# Side-chain replacements in an antibody Fv against a bacterial thioredoxin domain protein

Target, a bacterial thioredoxin domain protein: MDELKGAAGADEVCVAVLCAAWCRTCDAYAPVLDAVAAEFPGLARRWIDIEDEADLVGDLDVETFPTVLVFDRAAVRFCGPLTPQPETLRRVLRAALDDPRPARALAPEVAELAGRLRDEVFA

Starting antibody Fv, heavy-chain and light-chain variable domains: VH: QVQLVQSGAEVKKPGASVKVSCKASGYTFTSYDMHWVRQAPGQGLEWMGYINPYDGDTSYHQNFKDRVTMTRDTSISTAYMELSRLRSDDTAVYYCARDLSFSGLFIGMDIWGQGTTVTVSS VL: DIVMSQSPSSLSASVGDRVTITCKSSQSIQEDRFGFNLLAWYQQKPGKSPKLLIYWADQLQSGVPDRFSGSGSGTDFTLTISSLQPEDFATYYCQQLYDGFTFGQGTKLEIK

Backbone model:
């Protein structure tokens, strides 16, 4: 509970989740995202079905679901696969909010997706 | 559907070189680091190095740095590992394995090739 | 090099047993930004390629049975099989992915 310190700045950040309709782990993740993201007032959220939104996803080829993307107007702060454990997502969001440094070794396709999402989310 | 298919077994003499290929299919080859790991008969796994197939950048374990070269050909989604100045203790199964490089942190090798047996004997 | 020390080297157990395998790194493998421990666990059956079981010390890989779990932090890590099945006969390896990607020496699990 006290781990919610540092929620300031959440309105500058979006969490996107990449999933597929056939992925049962993704079904379990949706309520995790809803519950954890609510702990960060102002945090934008974006659920992306990679097949329904293929134009948005572009050339990015994600084989592990759910894959979580945390980004701001300038950079991607995190990209990685997370299991449906609320504590893991909470830790990632806390750390990403506390430290705005760009993620290292980011695949170009992830950076391109984030660029398209910024136009949508922060417009 | 995601798979890594390696070239066939090799028999070499000491002092020769071997080049093992690893063809990726079912995923975007340039989005994931490719590692090479070997296993001598009856022994454990030994990490040799990796290549970032997007830009060709490599990192080699110190034990192999003088003798190993890792390359790739993005037009055919294929990674290569060449080991020179072979010794009898280089006899092993050589694996390629994919890691999730686009995620910003190393995760682990989720897809492995079937392995290539290299036998070095006089 | 970060040295990964597994114990035991080998282990005999019966179907239904709880099995614990440990892995110790010579230095912390916890990355400083998100606090993930960059440790993977693999299962390898004779004549087969390794199979990823656990990543980041405690994250279960998709398709792996939930009788497998990982725990630990910093330098001390544990793989647990809560109820051993006949198909779990294999050799198990830990790997650090912090610097240099070194493997532990392996733990051979035999059915008694």
């Amino acid at each position: 509970m006290d781990e919610l310190k540092g929620a300031a700045g959440a309105d500058e950040v979006c969490v996107a989740v990449l999933c597929a309709a056939w992925c049962r782990t993704c079904d379990a993740y949706a309520p995790v995202l809803d519950a954890v993201a609510a702990e960060f007032p102002g945090l934008a959220r974006r659920w992306i079905d990679i097949e329904d939104e293929a134009d948005l996803v572009g050339d990015l080829d994600v084989e592990t679901f759910p894959t979580v993307l945390v980004f701001d107007r300038a950079a991607v702060r995190f990209c990685g696969p997370l299991t449906p454990q609320p504590e893991t997502l909470r830790r990632v969001l806390r750390a990403a909010l506390d430290d705005p440094r760009p993620a290292r070794a980011l695949a170009p396709e992830v950076a391109e997706l984030a660029g398209r999402l910024r136009d949508e989310v922060f417009a | 559907q995601v798979q890594l298919v390696q070239s066939g077994a090799e028999v070499k003499k000491p002092g020769a070189s071997v080049k093992v290929s690893c063809k990726a299919s079912g995923y975007t080859f340039t989005s994931y680091d490719m590692h090479w790991v070997r296993q001598a008969p009856g022994q454990g796994l030994e990490w040799m190095g990796y290549i970032n197939p997007y830009d060709g950048d490599t990192s080699y374990h110190q034990n192999f740095k003088d003798r190993v070269t890792m390359t790739r050909d993005t037009s055919i989604s294929t990674a290569y590992m060449e080991l020179s100045r072979l010794r009898s203790d280089d006899t092993a199964v050589y694996y390629c394995a994919r890691d999730l490089s686009f995620s910003g942190l190393f995760i682990g090798m989720d897809i492995w090739g079937q392995g290539t047996t290299v036998t070095v004997s006089s | 090099d970060i040295v990964m020390s597994q114990s035991p080297s080998s282990l005999s157990a019966s179907v239904g047993d709880r099995v614990t395998i440990t892995c110790k790194s010579s230095q912390s493998i916890q990355e400083d930004r998100f606090g993930f421990n960059l440790l993977a666990w693999y299962q390898q059956k004779p004549g087969k390629s390794p199979k990823l079981l656990i990543y980041w010390a405690d994250q279960l890989q998709s398709g792996v049975p939930d009788r497998f779990s990982g725990s630990g932090s910093g330098t001390d890590f544990t793989l647990t099989i809560s109820s051993l099945q006949p198909e779990d006969f294999a050799t198990y390896y830990c790997q650090q992915l912090y610097d240099g990607f070194t493997f532990g020496q392996g733990t051979k699990l035999e059915i008694k």

Residues are numbered sequentially along each chain, without an antibody numbering scheme. Every structure, and every gain, loss or lack of effect, was estimated by computation rather than measured.

## The site

The starting design covered target strand residues Phe78, Cys79 and Pro81, a helix bearing Arg91, Val92, Ala95 and Ala96, and nearby loops. Light-chain Phe34 and Phe36 lay against Phe78 and the helix, while heavy-chain Phe102 and Ile107 met Cys79 and Pro81, respectively. Around this largely nonpolar patch, heavy-chain Ser31 hydrogen-bonded to target Glu109, and heavy-chain Tyr32 to the backbone of target Asp61.

Each mutant was made from, and compared with, the running best, initially the starting design.

## Light-chain R33D

Light-chain Arg33, in CDR-L1, hydrogen-bonded to the backbone of target Asp99 and Arg101, and rested against Arg101 despite their shared positive charge. Replacing it with aspartate gave a predicted loss. Asp33 made no lasting contact, and the antibody shifted. Although its charge complemented Arg101, aspartate was probably too short, and it cannot donate hydrogen bonds to backbone carbonyls.

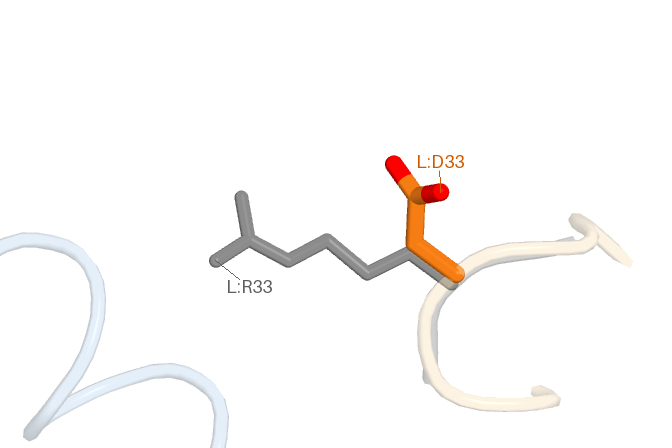
Light-chain R33D is shown with the old side chain gray and the new one orange; target residues, blue in other close-ups, are too distant to appear. Here and below, any dashes link polar atoms that lie close in one sampled model; the discussion ignores those that don't recur across predictions.

## Heavy-chain S31N/S103P and light-chain R33Q/D99Y

Heavy-chain Ser31 bonded to target Glu109, and heavy-chain Ser103, in CDR-H3, grazed target Cys79. Light-chain Arg33 held the target loop around Arg101, while light-chain Asp99 had no stable partner on the target. Together the replacements were predicted to impair binding severely, and the complex could not be modelled reliably. Proline may have distorted CDR-H3, but its effect was not isolated.

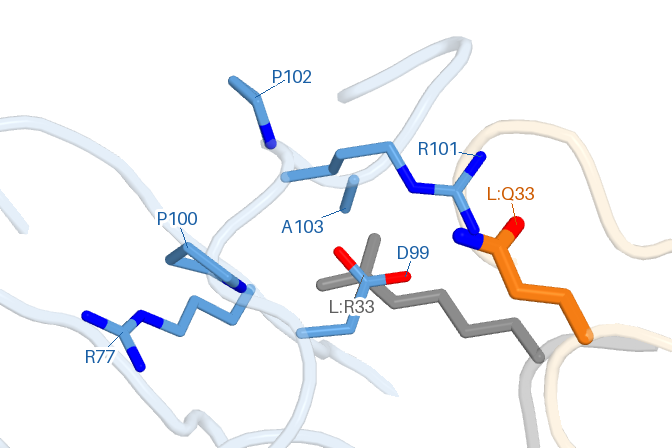
Light-chain R33Q is overlaid on the earlier pose, near target Arg77 and the loop from Asp99 to Ala103.

## Light-chain Q59T

In CDR-L2, light-chain Gln59 hydrogen-bonded to target Thr83 and Gln85 and leaned on Thr83. Threonine brought a predicted gain and was carried forward.

Thr59 kept the packing but gave up the hydrogen bonds. Elsewhere, heavy-chain Leu105 reached target Phe78 and heavy-chain Thr28 bonded to the backbone of target Asp59, while light-chain Tyr55 lost its bond to the target Pro81 backbone. The shorter side chain may have let the interface settle better, since the local contacts alone did not explain the gain.

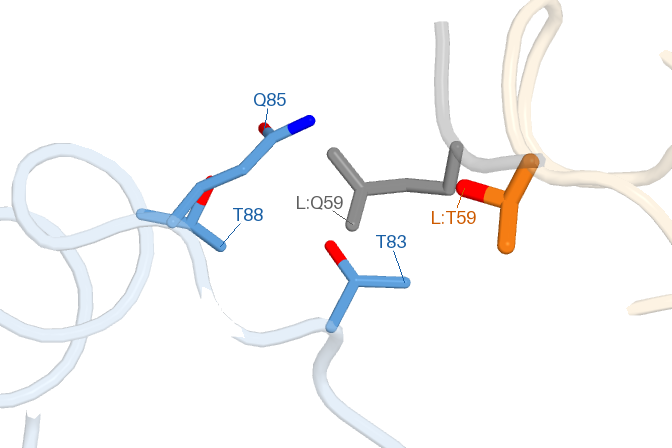
Light-chain Q59T is shown beside target Thr83, Gln85 and Thr88.

## Heavy-chain L100Y

Heavy-chain Leu100, early in CDR-H3, only brushed target Thr64. A large predicted loss followed its replacement with tyrosine, and no dependable pose emerged. The bulkier ring may have crowded the interface or disturbed the base of the loop.

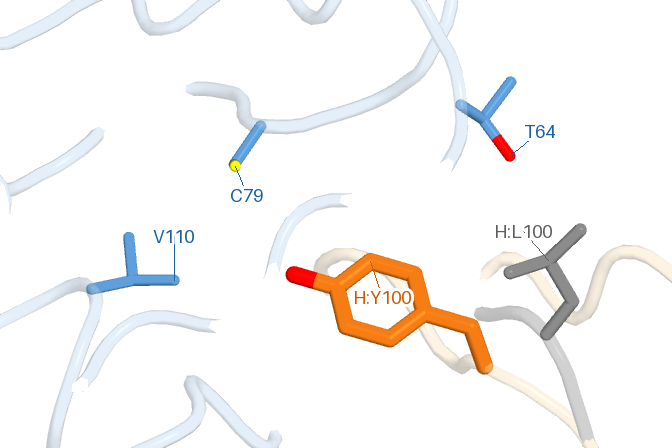
Heavy-chain L100Y is overlaid on the earlier pose, with target Thr64, Cys79 and Val110.

## Heavy-chain I107A and light-chain G35E

Heavy-chain Ile107 lay against target Pro81, and light-chain Gly35, in CDR-L1, scarcely reached target Arg91. The pair of replacements was predicted to improve binding, and both joined Thr59 in the running best.

Glu35 packed against Arg91, placing a negative side chain beside a positive one, though without an identified salt bridge. Ala107 lost touch with the target, and heavy-chain Phe102 took up contact with Pro81. Hydrogen bonds from heavy-chain Thr28, Ser31 and Tyr32 disappeared. This mutant alone could not show which replacement helped.

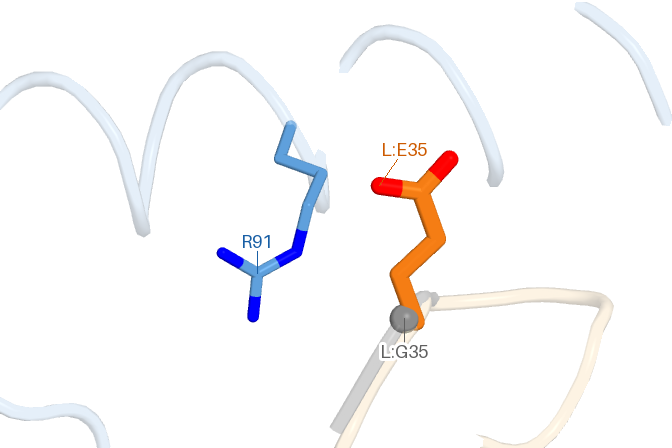
Light-chain G35E is shown next to target Arg91.

## Heavy-chain S103L and light-chain E35G

Heavy-chain Ser103 now sat against target Phe78 and hydrogen-bonded to the Cys79 backbone, while light-chain Glu35 met target Arg91. Changing both produced a large predicted loss. Leu103 spread over target Cys79, Gly80 and Pro81 without the hydrogen bond, and Gly35 hardly reached Arg91. The added nonpolar contact apparently could not make up for what was removed.

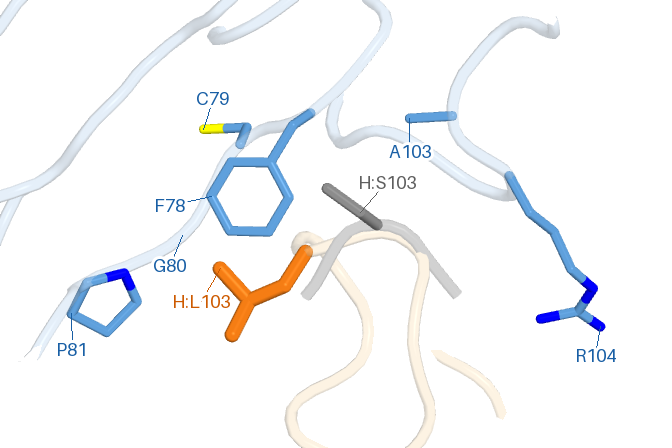
Heavy-chain S103L is shown with target Phe78 to Pro81, Ala103 and Arg104.

## Light-chain E35Q/S62H

Light-chain Glu35 rested on target Arg91, and light-chain Ser62, in CDR-L2, bonded to the backbone of target Glu63. This mutant was predicted to impair binding. Both new residues preserved those contacts, although light-chain Arg33 stopped packing against target Asp99. Removing the negative charge near Arg91 was a plausible cause, but the replacements were not separated.

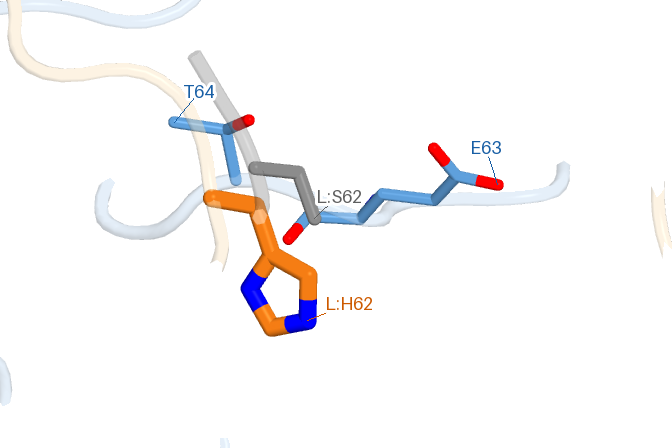
Light-chain S62H is shown beside target Glu63 and Thr64.

## Heavy-chain M109L and light-chain E35G/F36L/T59E

Heavy-chain Met109 had no persistent target contact. On the light chain, Glu35 met target Arg91, Phe36 nestled against target Phe78, Leu82 and Val92, and Thr59 grazed target Thr83. The predicted loss was large.

In a shifted pose, Leu109 stayed off the target, Gly35 largely let go of Arg91, and Leu36 only skimmed Phe78. Glu59 touched Leu82 and hydrogen-bonded to Thr83 and Gln85. These bonds seemed a poor exchange for the aromatic packing and the Arg91 contact.

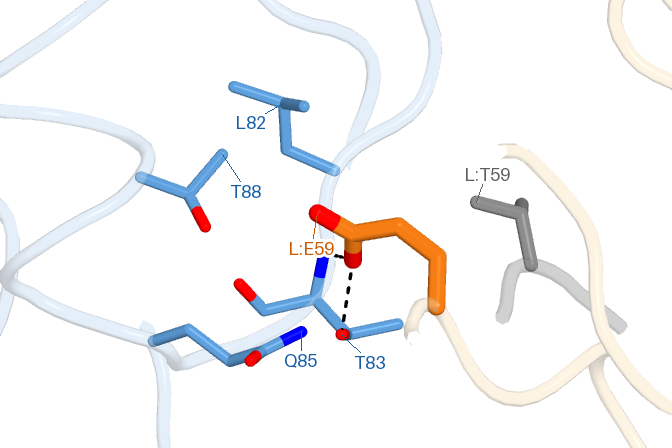
Light-chain T59E is shown among target Leu82, Thr83, Gln85 and Thr88.

## Light-chain E35G/T59Q

Light-chain Glu35, against target Arg91, and light-chain Thr59, lightly touching target Thr83, were returned to their starting residues. The result was a predicted loss. The pose moved and Gly35 kept little contact with Arg91, while Gln59 and heavy-chain Ser31 and Tyr32 recovered their original hydrogen bonds. A richer hydrogen-bond network therefore did not ensure better predicted binding.

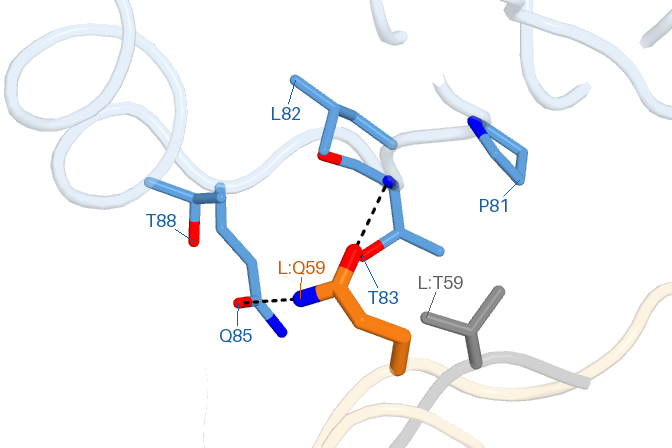
Light-chain T59Q is shown with target Pro81, Leu82, Thr83, Gln85 and Thr88.

## Light-chain E35G

Here the only change removed the light-chain Glu35 side chain from beside target Arg91. It was predicted to impair binding. Glycine made only glancing contact, and light-chain Arg33 lost its packing against target Asp99. This isolated a contribution from glutamate, probably through both its reach and its charge.

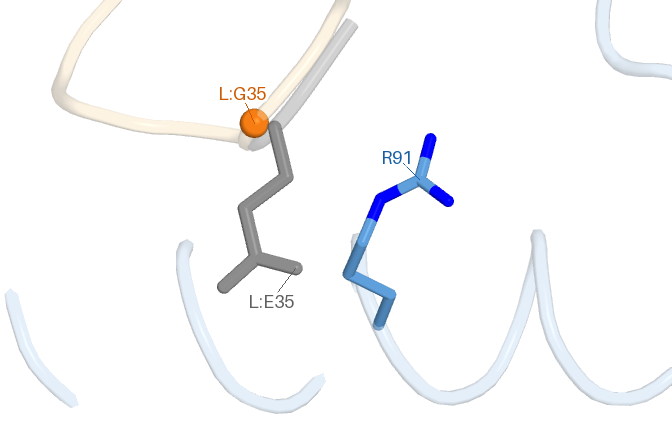
Light-chain E35G is shown next to target Arg91.

## Light-chain L60G

Light-chain Leu60, in CDR-L2, had no regular contact with the target. Glycine there caused a large predicted loss. It made no contact either, but the pose changed and heavy-chain Phe102 left target Gly80 and Pro81. Leucine may have supported the shape of CDR-L2, a role that flexible glycine would fill poorly.

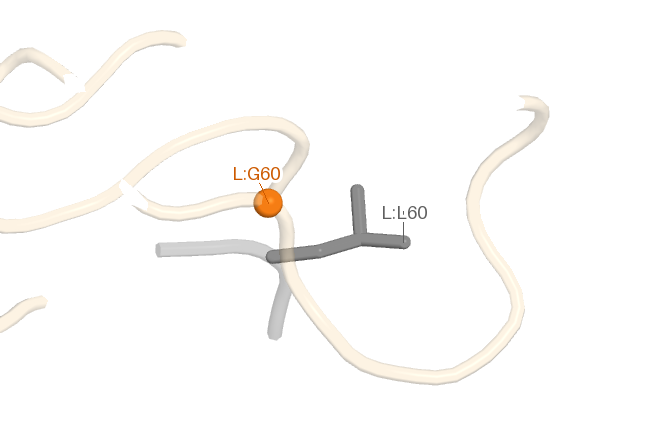
Light-chain L60G is shown with no target residue near enough to draw.

## Heavy-chain S103G and light-chain R33Q/E35G/T59Q

Heavy-chain Ser103 engaged target Phe78 and Cys79. Light-chain Arg33 bonded to the backbone of target Asp99 and Arg101 and formed a salt bridge with Asp99, while light-chain Glu35 met target Arg91 and light-chain Thr59 brushed target Thr83. Predicted binding was essentially unchanged, and the running best was retained.

The pose shifted. Gln33 kept the backbone bonds without putting a positive charge beside Arg101, and Gly103 lightly touched target Cys79 and Arg104 to Ala107. Gly35 grazed Arg91, and Gln59 bonded to target Thr83 and Gln85. Since E35G/T59Q had been a predicted loss, S103G, R33Q or both apparently compensated.

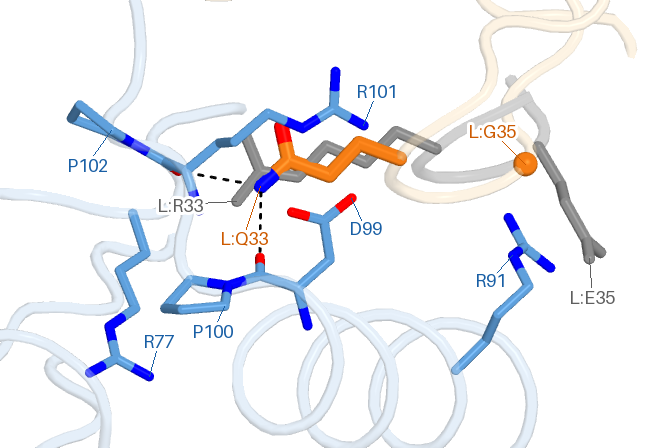
Light-chain R33Q/E35G is shown with target Arg77, Arg91 and Asp99 to Pro102.

## Heavy-chain S103G and light-chain E35G/T59Q/L97N

Heavy-chain Ser103 held the target strand at Phe78 and Cys79, light-chain Glu35 and Thr59 faced target Arg91 and Thr83, and light-chain Leu97, in CDR-L3, lacked a steady target partner. This combination was predicted to impair binding greatly, leaving no trustworthy pose to explain why. It differed from the preceding mutant only in keeping Arg33 and adding L97N, so either difference, or their interplay with the other replacements, could have mattered.

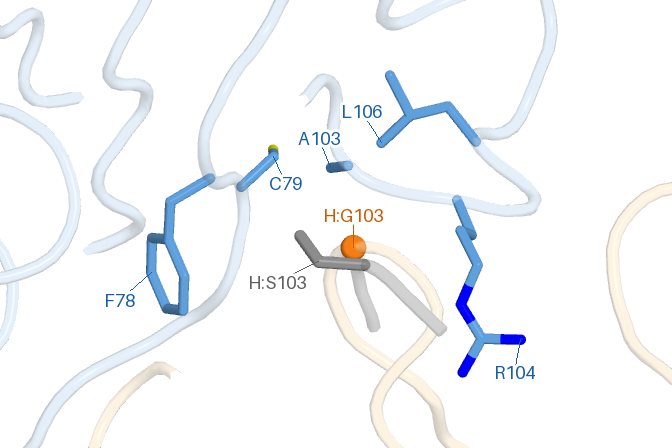
Heavy-chain S103G is shown with target Phe78, Cys79, Ala103, Arg104 and Leu106.

## Heavy-chain S103L

Heavy-chain Ser103, which touched target Phe78 and bonded to the Cys79 backbone, was now replaced on its own. Leucine gave a large predicted loss. It packed against Cys79 without the hydrogen bond, and neighboring heavy-chain Gly104 lost its backbone pairing with target Arg104. Because glycine had been tolerated in one combination, leucine's bulk probably mattered beyond the missing hydroxyl.

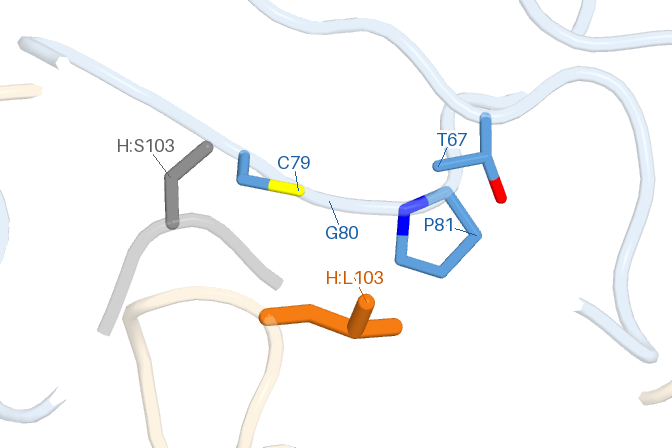
Heavy-chain S103L is shown with the old binder overlaid on the new pose, near target Thr67, Cys79, Gly80 and Pro81.

## Heavy-chain S103N and light-chain F34V/E35N/Y55I

Light-chain Phe34 lay among target Phe78, Val92, Ala95 and Ala96, its backbone bonded to Arg91. Light-chain Glu35 also met Arg91, light-chain framework residue Tyr55 covered target Pro81, and heavy-chain Ser103 engaged target Phe78 and Cys79. The mutant showed a steep predicted loss and could not be placed reliably on the target. Exchanging aromatic rings for smaller branched side chains plausibly removed important packing, though no single replacement could be blamed.

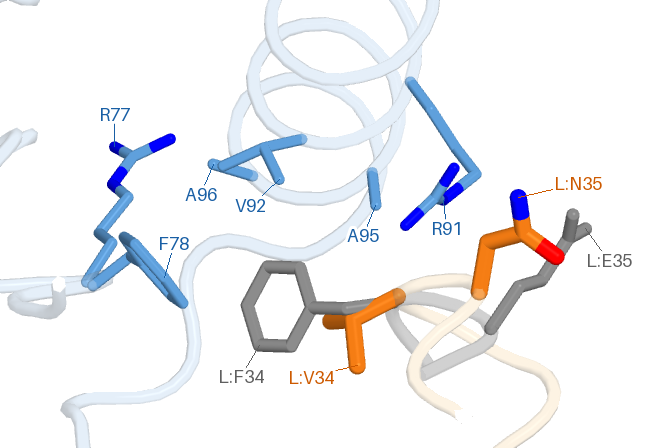
Light-chain F34V/E35N is overlaid on the earlier pose, with target Arg77, Phe78, Arg91, Val92, Ala95 and Ala96.

## Heavy-chain L105I/F106H and light-chain S62H/L97N

Heavy-chain Leu105 and Phe106 and light-chain Leu97 had no sustained target contacts, while light-chain Ser62 bonded to the target Glu63 backbone. The set was predicted to improve binding and became the running best.

Ile105 grazed target Phe78, His62 kept the backbone bond, and His106 and Asn97 stayed off the target. Light-chain Arg33 and Phe36 lost packing against target Asp99 and Val92, respectively. These contacts did not explain the gain, which may have arisen within the antibody's loops. S62H and L97N had each appeared in a predicted loss, a reminder that a combined result does not describe each member.

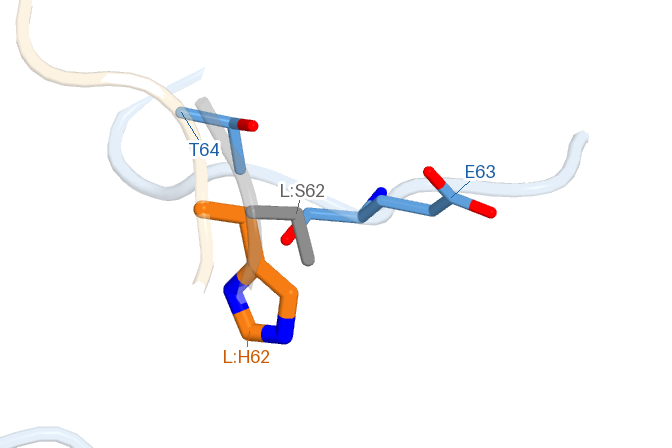
Light-chain S62H is shown near target Glu63 and Thr64.

## Light-chain D58T

Light-chain Asp58, in CDR-L2, made marginal contact with target Thr83. Threonine led to a predicted loss and was not kept. It touched Thr83 just as lightly, so the contacts offered no explanation.

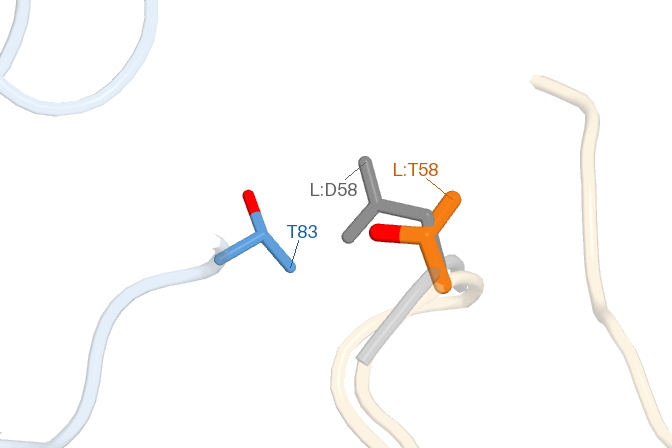
Light-chain D58T is shown beside target Thr83.

## The overall best design

The best design carried heavy-chain L105I/F106H/I107A and light-chain G35E/Q59T/S62H/L97N. It showed a large predicted gain over the start, with a confidently modelled interface.

Its sequence: VH: QVQLVQSGAEVKKPGASVKVSCKASGYTFTSYDMHWVRQAPGQGLEWMGYINPYDGDTSYHQNFKDRVTMTRDTSISTAYMELSRLRSDDTAVYYCARDLSFSGIHAGMDIWGQGTTVTVSS VL: DIVMSQSPSSLSASVGDRVTITCKSSQSIQEDRFEFNLLAWYQQKPGKSPKLLIYWADTLQHGVPDRFSGSGSGTDFTLTISSLQPEDFATYYCQQNYDGFTFGQGTKLEIK

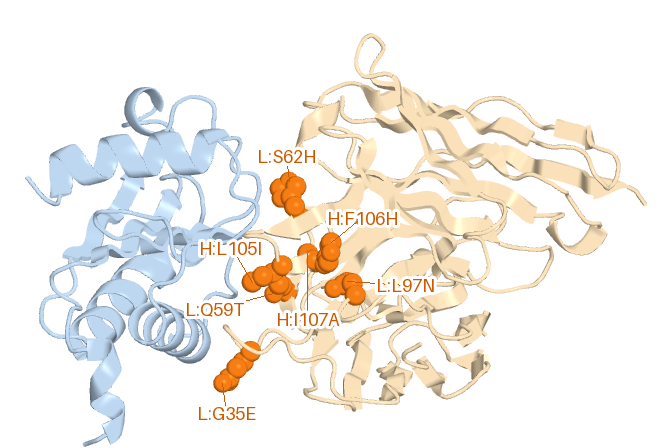
The whole final complex is shown with the target pale blue, the binder pale orange and the side chains that differ from the start as orange spheres.

## What this target wants from a binder

The predictions favored aromatic side chains over the target's nonpolar patch: light-chain Phe34 between Phe78 and the helix, light-chain Phe36 on Phe78 and Leu82, and light-chain Tyr55 and Trp56 with heavy-chain Phe102 around Pro81. Support for these came from modelled contacts and, for some, from combined replacements.

Beside the target strand, they favored a small residue at heavy-chain 103, where serine bonded to the Cys79 backbone and neighboring Gly104 paired with target Arg104. On the light chain, they favored glutamate at 35 facing target Arg91, compact threonine at 59, and a long hydrogen-bond donor at 33 for the backbone of target Asp99 and Arg101. Either serine or histidine at light-chain 62 reached the target Glu63 backbone.

The predictions disfavored leucine at heavy-chain 103, tyrosine at heavy-chain 100, aspartate at light-chain 33, threonine at light-chain 58, and glycine at light-chain 35 or 60. Extra hydrogen bonds at the rim did not reliably help, and residues with little or no target contact were not always safe to change.